# Changing a Minibinder Against DNA Polymerase III Subunit Epsilon

The target is DNA polymerase III subunit epsilon from Youngiibacter, possibly a single domain of it.

Target sequence: METRIIKEYTVIDVETPNAKNDSICSIALLRVKEGKVVSKEYHLVDPEDYFDQFNVRLHGISKTMVKGSPSFSELWRRIGHHFNDGIIVAHNATFDLNVLAKSLRRSNLDVPDFRYVCTYRLSKAVNMGLRRHGLSYVCEYYGIGLEDHHNALCDAVACQEVFARINRSRPVTYADISVSSFSRG

Starting minibinder, the first parent sequence: QLPREVRLGEDLEATLEKLLAEIDEAFGFSESNAEPLADAKEILRNYFSDPSSSSSSSSSSPPKSTFEFYDSNGRPVLTIFIFGSRRQ

Modelled complex:
Amino acid sequence: METRIIKEYTVIDVETPNAKNDSICSIALLRVKEGKVVSKEYHLVDPEDYFDQFNVRLHGISKTMVKGSPSFSELWRRIGHHFNDGIIVAHNATFDLNVLAKSLRRSNLDVPDFRYVCTYRLSKAVNMGLRRHGLSYVCEYYGIGLEDHHNALCDAVACQEVFARINRSRPVTYADISVSSFSRG
Amino acid sequence: QLPREVRLGEDLEATLEKLLAEIDEAFGFSESNAEPLADAKEILRNYFSDPSSSSSSSSSSPPKSTFEFYDSNGRPVLTIFIFGSRRQ
């Protein structure tokens, strides 16, 4: 039913080591049920790739920090279940999911059909007077605190709060879900 | 409640059994907690199902993974920090 309210979803955020956008160095996952966060996960990942100084300055994760962390393929075996059949929420979700799809292909792993809702797109649809819809600007607009911006866990928590604020004023339904495996990206 | 610290490189099966028992206790006996408890167990079972995970780190390294679980009222009931095995 396209009018059904989304009651369960997983909010994600990733950070990347470089501009190739085919690997991650961290991922956060927040499981949400009936509007309440039931779990938070945060994982460091060894991207097995170089780190651009711009990226390191942005998120604070360096090659030294991820030394000894699981590779992407090792981590995916443990956390990939979140992406089976579940609804994913992210701010600018096509970025995060395209990075994940590229990372999966780079690791010779199957890419699921991601089912997702993008809070950037939701904000553009409901906050028509707002000129910028990046996470920090939307948080400022709603008065949501954003500690340690560009930390995947902090950003995922903020994204959930943005989702909740939008959902309160304009309920988010199954009609808002996009589906893609990002095979072209 | 004190966070639970786990070091990879120990018996993963025994570690999982211990964590499953601790999370049962942390959630307590309540019908309202049945679903969040089952979800938490699924997350832990998936995380510890891969025996090929190996890594080394200094004792001062950040945790490789962090888990936080909440009951049906949104209260935190257990935090777990996962660290790599000690440097040999």
């Amino acid at each position: 039913m396209e009018t059904r309210i989304i009651k369960e979803y997983t909010v994600i955020d990733v950070e990347t080591p470089n501009a190739k956008n085919d690997s991650i160095c961290s991922i956060a996952l927040l499981r949400v049920k009936e509007g309440k966060v039931v779990s938070k996960e945060y994982h460091l990942v060894d991207p097995e790739d170089y780190f651009d100084q711009f990226n390191v300055r942005l998120h604070g994760i360096s090659k030294t920090m991820v030394k000894g962390s699981p590779s992407f393929s090792e981590l995916w075996r443990r956390i990939g279940h979140h992406f089976n059949d579940g609804i994913i929420v992210a701010h600018n979700a096509t970025f995060d999911l395209n990075v994940l799809a590229k990372s999966l292909r780079r690791s010779n792993l199957d890419v699921p059909d991601f089912r997702y809702v993008c809070t950037y797109r939701l904000s553009k649809a409901v906050n028509m007077g707002l000129r910028r819809h990046g996470l920090s600007y939307v948080c400022e607009y709603y008065g949501i605190g954003l500690e340690d911006h560009h930390n995947a866990l902090c950003d995922a928590v903020a994204c959930q709060e943005v989702f909740a604020r939008i959902n309160r004023s304009r309920p988010v339904t199954y009609a808002d879900i996009s589906v893609s495996s990002f095979s072209r990206g | 409640q004190l966070p639970r610290e786990v070091r990879l490189g120990e018996d993963l099966e025994a570690t999982l059994e211990k964590l499953l028992a601790e999370i049962d206790e942390a959630f307590g006996f309540s019908e309202s907690n049945a679903e969040p408890l089952a979800d938490a167990k699924e997350i832990l079972r998936n995380y510890f199902s891969d025996p090929s995970s190996s890594s080394s780190s200094s004792s001062s390294s950040p945790p490789k993974s962090t888990f936080e679980f909440y009951d049906s009222n949104g209260r935190p009931v257990l935090t777990i920090f996962i660290f790599g095995s000690r440097r040999q």

The structures and binding effects described here are all computed, not measured, and any of them could be wrong.

## 1. Y47R

This variant replaced Tyr47, in the binder's second helix, with arginine, and predicted affinity fell sharply. In the parent sequence, Tyr47 lay against the target's His43 and Arg78 and hydrogen-bonded to Arg78. Arg47 kept no lasting contact with the target. The likely reason is charge: arginine brings a second positive group towards Arg78 and gives up the aromatic ring. The parent sequence was kept.

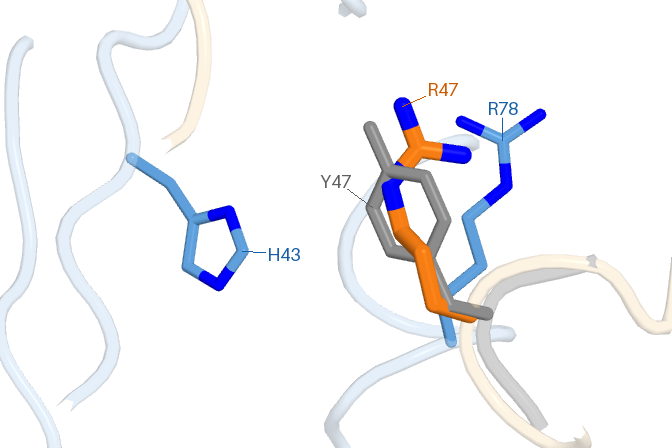
Close-up of Y47R beside the target's His43 and Arg78, with the old side chain in gray, the new one in orange and the target's residues in blue. Here and below, any dashes link polar atoms that lie close in one sampled model; the text follows the consensus of the predictions, so the two can differ.

## 2. E68K

Here Glu68, in the binder's second strand, became lysine, a change expected to reduce affinity greatly. Glu68 had paired with the target's Lys40 through the backbone, while its side chain rested against the same lysine. Lys68 held neither contact, and the whole binder shifted on the target. A plausible cause is repulsion, since an acidic partner for Lys40 had been exchanged for another positive charge. The change was dropped.

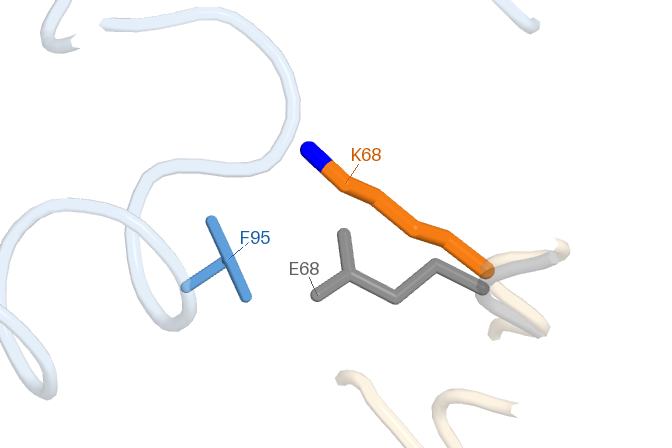
Close-up of E68K, with the old binder laid onto the new pose and the target's Phe95 drawn.

## 3. Y70N

Asparagine took the place of Tyr70, near the end of the same strand, and predicted affinity stayed about level. Tyr70 had covered the target's Val37, Val38 and Lys40, hydrogen-bonded to Lys40 and paired with Val38 through the backbone. Asn70 preserved that backbone pairing and some contact with Val38, and its side chain hydrogen-bonded to the backbone of Val37. The binder's Glu68 also formed a salt bridge with Lys40. These polar contacts may have offset the lost ring. The parent sequence still stood.

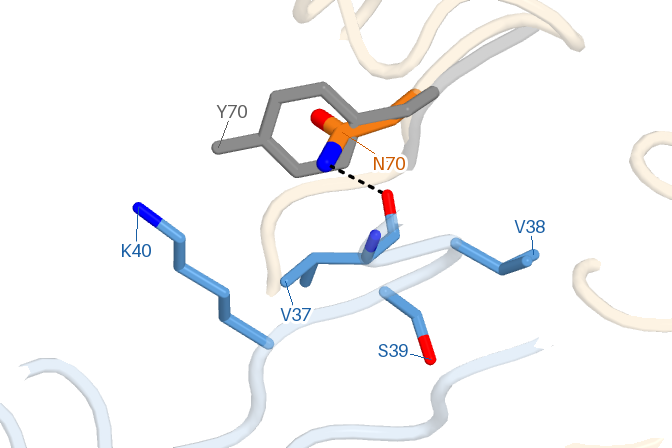
Close-up of Y70N beside the target's Val37, Val38, Ser39 and Lys40.

## 4. I43Y/Y47R/S72T

This variant joined two helix changes, I43Y and Y47R, to S72T in a loop, and it was predicted to bind far more weakly than the parent sequence. Tyr43 left the target's Glu41 and His82, which Ile43 had touched, and settled against His43 and Arg78, where Tyr47 had been. Arg47 again found no stable partner, while Thr72 kept its backbone hydrogen bond to Lys36. The pose moved, and the binder's Asp39 and Asp50 lost their salt bridges with the target's Lys33 and Arg77.

The outcome belongs to the set, although Y47R had been just as damaging alone. A tyrosine supplied from position 43 evidently did not make up for it. None of the three changes was carried forward.

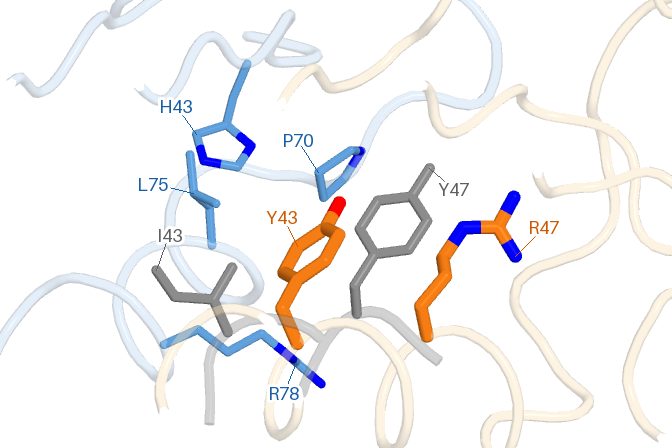
Close-up of I43Y and Y47R, with the old binder laid onto the new pose, near the target's His43, Pro70, Leu75 and Arg78.

## 5. D50G/P62V/K64I

Three changes were made together: D50G at the helix end, P62V in a loop and K64I in the second strand. The combination raised predicted affinity, and all three were carried into a new parent sequence. Gly50 could not form the salt bridge that Asp50 had made with the target's Arg77, and Val62 only grazed Leu44 and Met65. Ile64 kept the backbone pairing with Leu44 and rested against Ser69 and Pro70, where Lys64 had lain along Gly68 and Ser69.

An apolar side chain may suit the area beside Pro70 better than a charged one, but the changes were not separated, so none can claim the gain.

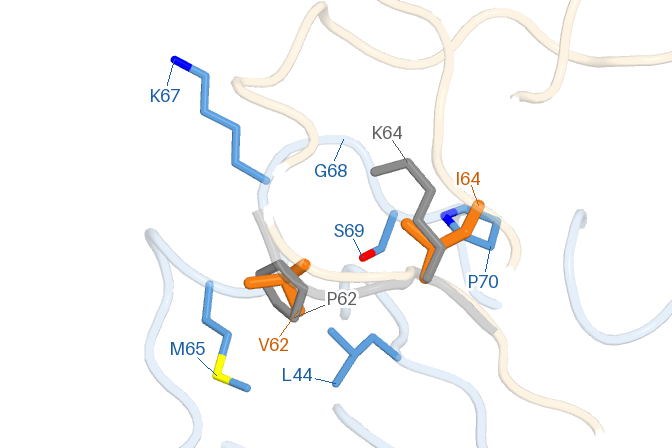
Close-up of P62V and K64I beside the target's Leu44, Met65, Lys67, Gly68, Ser69 and Pro70.

## 6. S60N

Ser60, in the loop before the second strand, was changed to asparagine, with no real effect on predicted affinity. Neither side chain made a lasting contact with the target. Swapping one small polar group for a slightly larger one that still has no partner would be expected to matter little. The parent sequence remained as it was.

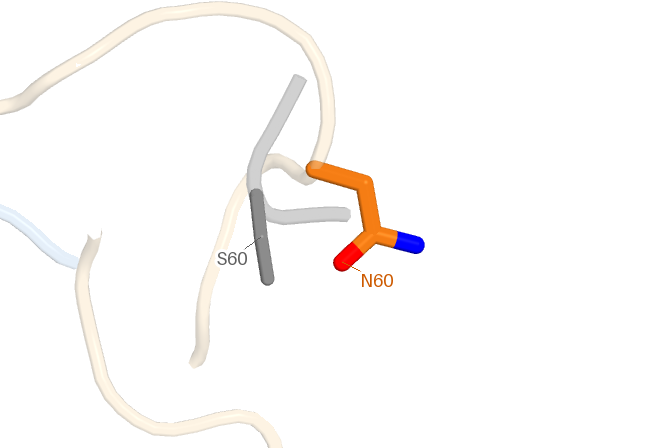
Close-up of S60N, where no target residue lies close enough to be drawn.

## 7. P51V

In this variant, valine replaced Pro51, in the loop just after the second helix. The change was expected to enhance affinity, and it joined the parent sequence. Pro51 had only skimmed the target's Arg77, whereas Val51 settled against the neighboring Arg78. Because this was a single change, the predicted gain can be assigned to it. Valine's apolar side chain probably rests against the carbon chain of Arg78, a contact that needs no opposite charge.

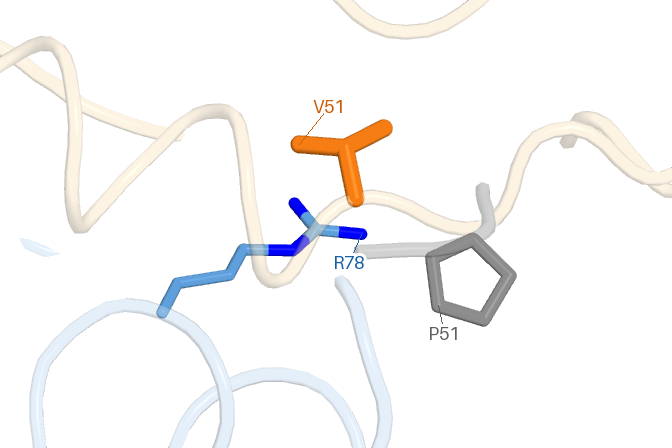
Close-up of P51V beside the target's Arg78, with the old binder laid onto the new pose.

## 8. S56K

Lysine replaced Ser56 in the serine-rich loop, and predicted affinity hardly moved. Serine had no lasting contact with the target at this position, and neither did lysine. The longer, charged side chain found no stable partner here, which probably explains the flat result. The change was not kept.

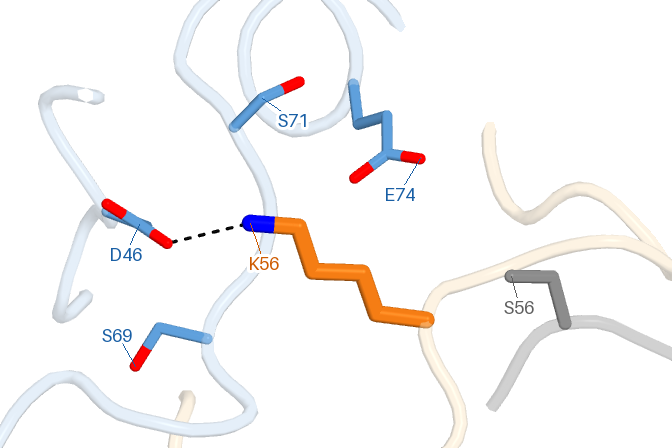
Close-up of S56K, with the old binder laid onto the new pose, near the target's Asp46, Ser69, Ser71 and Glu74.

## 9. S60N

The change at Ser60 was made again, now in the newer parent sequence, and predicted affinity was once more essentially unchanged. This time Ser60 did have something to lose, because it lay against the target's Gly68. Asn60 gave up that contact, while the binder's Tyr70 gained one with Ser39. The touch on Gly68 was probably worth little, or else the new contact balanced it. Serine stayed at position 60.

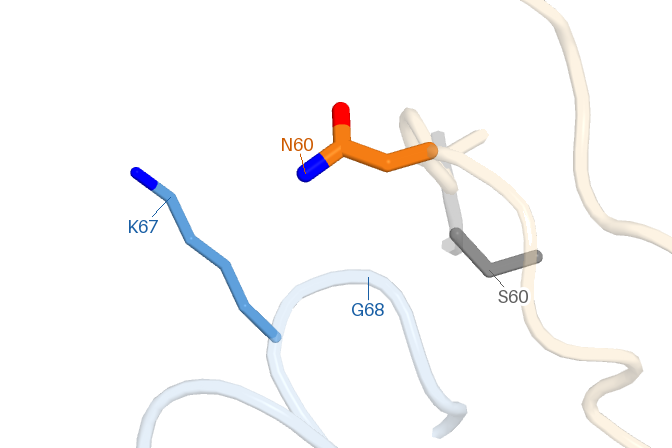
Close-up of S60N beside the target's Lys67 and Gly68.

## 10. L8A/S59N/T66A

This variant combined L8A and S59N, both in loops, with T66A in the second strand, and predicted affinity fell. Leu8 and Ser59 had made only marginal contact with the target's Arg78 and Lys67, and their replacements made none that lasted. Ala66 retained the backbone pairing with Tyr42, so that link was not what failed. Tyr70 of the binder even gained contact with Ser39.

Two of the changes trimmed side chains to alanine, and the lost bulk may have mattered, but the contacts do not show which change was responsible. All three were left out.

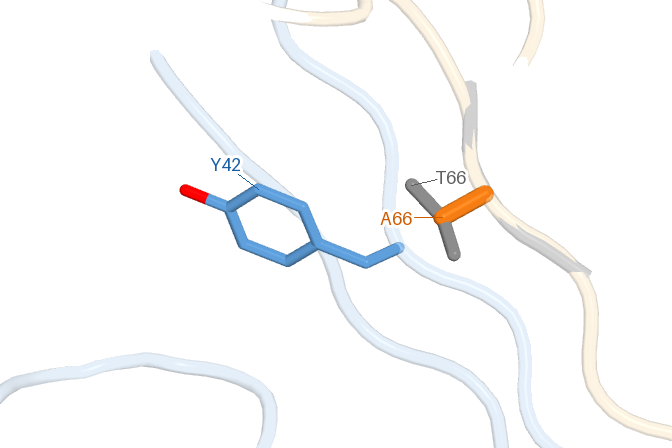
Close-up of T66A beside the target's Tyr42.

## 11. D39F/S65A/R87K

D39F in the second helix, S65A in the second strand and R87K near the chain's end were made together, and the variant was predicted to bind much more weakly. In the parent sequence, Asp39 formed a salt bridge with the target's Lys33, and Ser65 touched His43 and hydrogen-bonded to it. Arg87 had no lasting contact.

The modelled complex was too uncertain for the new contacts to be read. Phenylalanine and alanine cannot replace those polar side-chain interactions, which may be part of the cause, though the changes were never tested apart. The parent sequence held.

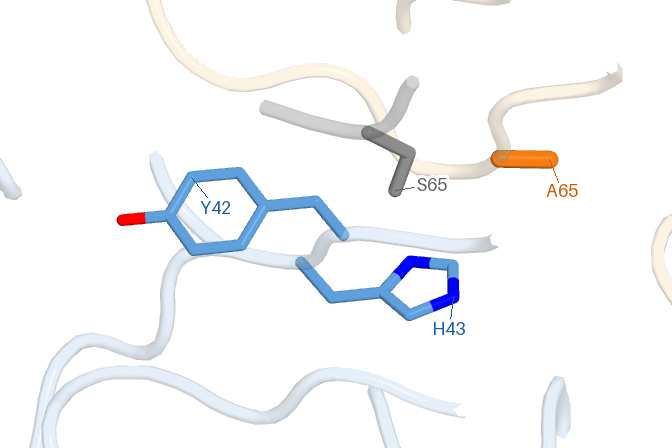
Close-up of S65A near the target's Tyr42 and His43, with the variant laid onto the earlier design's pose.

## 12. S85P

Proline was placed at Ser85, close to the end of the chain, and predicted affinity was about the same. Neither residue had a lasting contact with the target. The position appears to lie outside the working interface, which fits the lack of effect. Serine was retained.

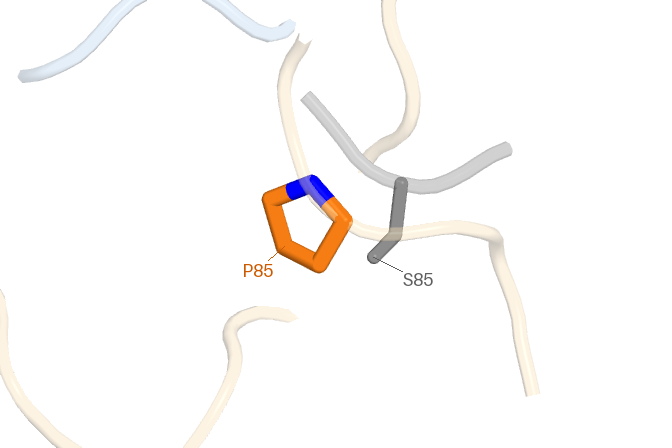
Close-up of S85P, where no target residue lies close enough to be drawn.

## 13. F29E/E42R/G84A

This variant carried F29E in a loop, E42R in the second helix and G84A near the chain's end, and together they left predicted affinity roughly where it was. Position 29 had no lasting contact before or after. Arg42 came close to the target's Arg31, an unfavorable pairing of like charges, while Ala84 gained contact with Gly68. These small effects may have canceled out, but the combination cannot show that. None of the changes was adopted.

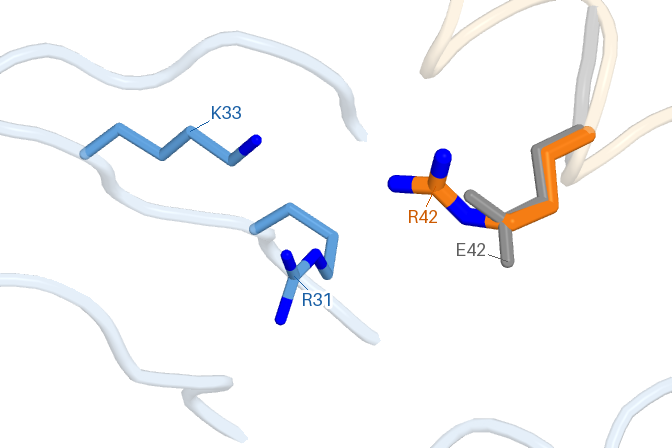
Close-up of E42R beside the target's Arg31 and Lys33.

## 14. P36N

Pro36, in the binder's second helix, was changed to asparagine, and predicted affinity dropped steeply. The contacts do not explain this, since neither residue had a lasting one with the target. Proline is far more rigid than asparagine, so the change may have acted through the binder's own shape, but that is only a guess. Proline was kept.

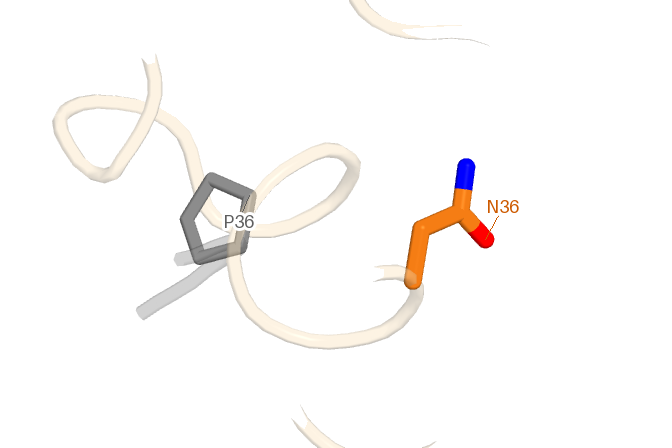
Close-up of P36N, with the old binder laid onto the new pose and no target residue close enough to be drawn.

## 15. E42R/Y70F/G84A

E42R and G84A appeared again, now with Y70F in the second strand, and no clear shift in predicted affinity followed. Phe70 lost the hydrogen bond to the target's Lys40 but kept the backbone pairing with Val38 and lay across Val37, Val38, Ser39 and Lys40. Arg42 still sat near Arg31, though it also hydrogen-bonded to His81, and Ala84 only brushed Gly68. The preserved aromatic surface may have made up for the missing hydroxyl. The parent sequence was unchanged.

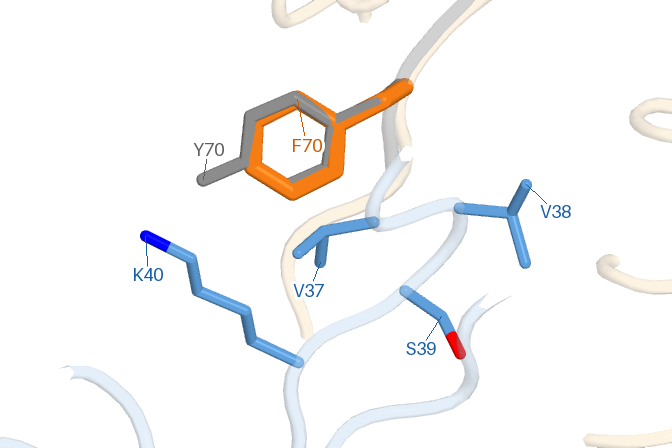
Close-up of Y70F beside the target's Val37, Val38, Ser39 and Lys40.

## 16. D39T/S56K/Y70F

This variant brought together D39T, S56K and Y70F, and its predicted affinity matched that of the parent sequence. Thr39 replaced the salt bridge to the target's Lys33 with a hydrogen bond, and also touched Val38. Lys56 now formed a salt bridge with Glu74, and Phe70 again covered the strand from Val37 to Lys40. New contacts may simply have balanced lost ones. The changes were not taken up.

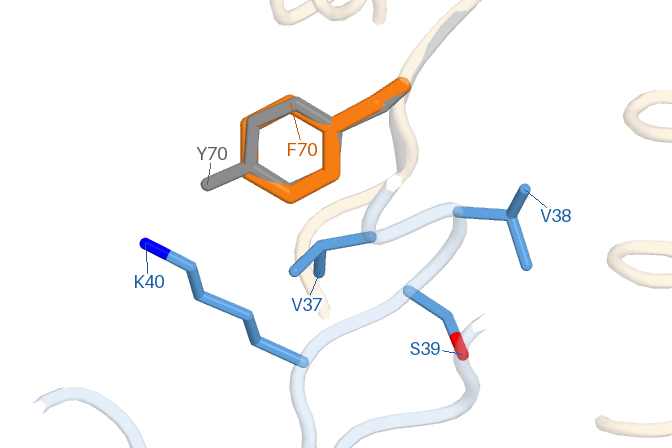
Close-up of Y70F, made alongside D39T and S56K, beside the target's Val37, Val38, Ser39 and Lys40.

## The final design

The best design was the parent sequence with D50G, P51V, P62V and K64I, and its predicted affinity was higher than that of the starting minibinder.

Final sequence: QLPREVRLGEDLEATLEKLLAEIDEAFGFSESNAEPLADAKEILRNYFSGVSSSSSSSSSSVPISTFEFYDSNGRPVLTIFIFGSRRQ

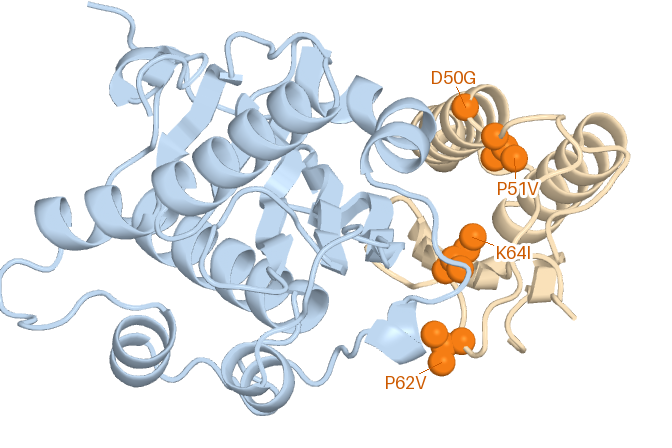
The whole final complex, with the target in pale blue, the binder in pale orange and the side chains that differ from the start as orange spheres.

## What this target wants from a binder

The predictions favor a binder whose second strand pairs with the target's strand from Lys36 to Leu44, and whose second helix reaches Lys33, His43 and Arg78.

Position 47 wants tyrosine against His43 and Arg78; arginine there was predicted to be very costly, alone or in company. Position 68 wants glutamate facing Lys40, and lysine should be avoided. Position 39 suits a polar partner for Lys33: aspartate served well, threonine was tolerated in a combination, and phenylalanine appeared only in a set that fared badly. Position 51 favors valine against Arg78.

Isoleucine at 64 is a reasonable choice beside Pro70, though its benefit was never separated from that of D50G and P62V. Keeping Ser65 and Thr66 is prudent for the same kind of reason, as each was changed only within a losing set. Position 70 is forgiving: tyrosine, phenylalanine and asparagine all kept the backbone pairing with Val38. Positions 60 and 85 tolerated their single changes, as did 56.

Pro36 is best left alone, even though it touches nothing on the target. Above all, the predictions advise against placing new positive charge beside Lys40 or Arg78.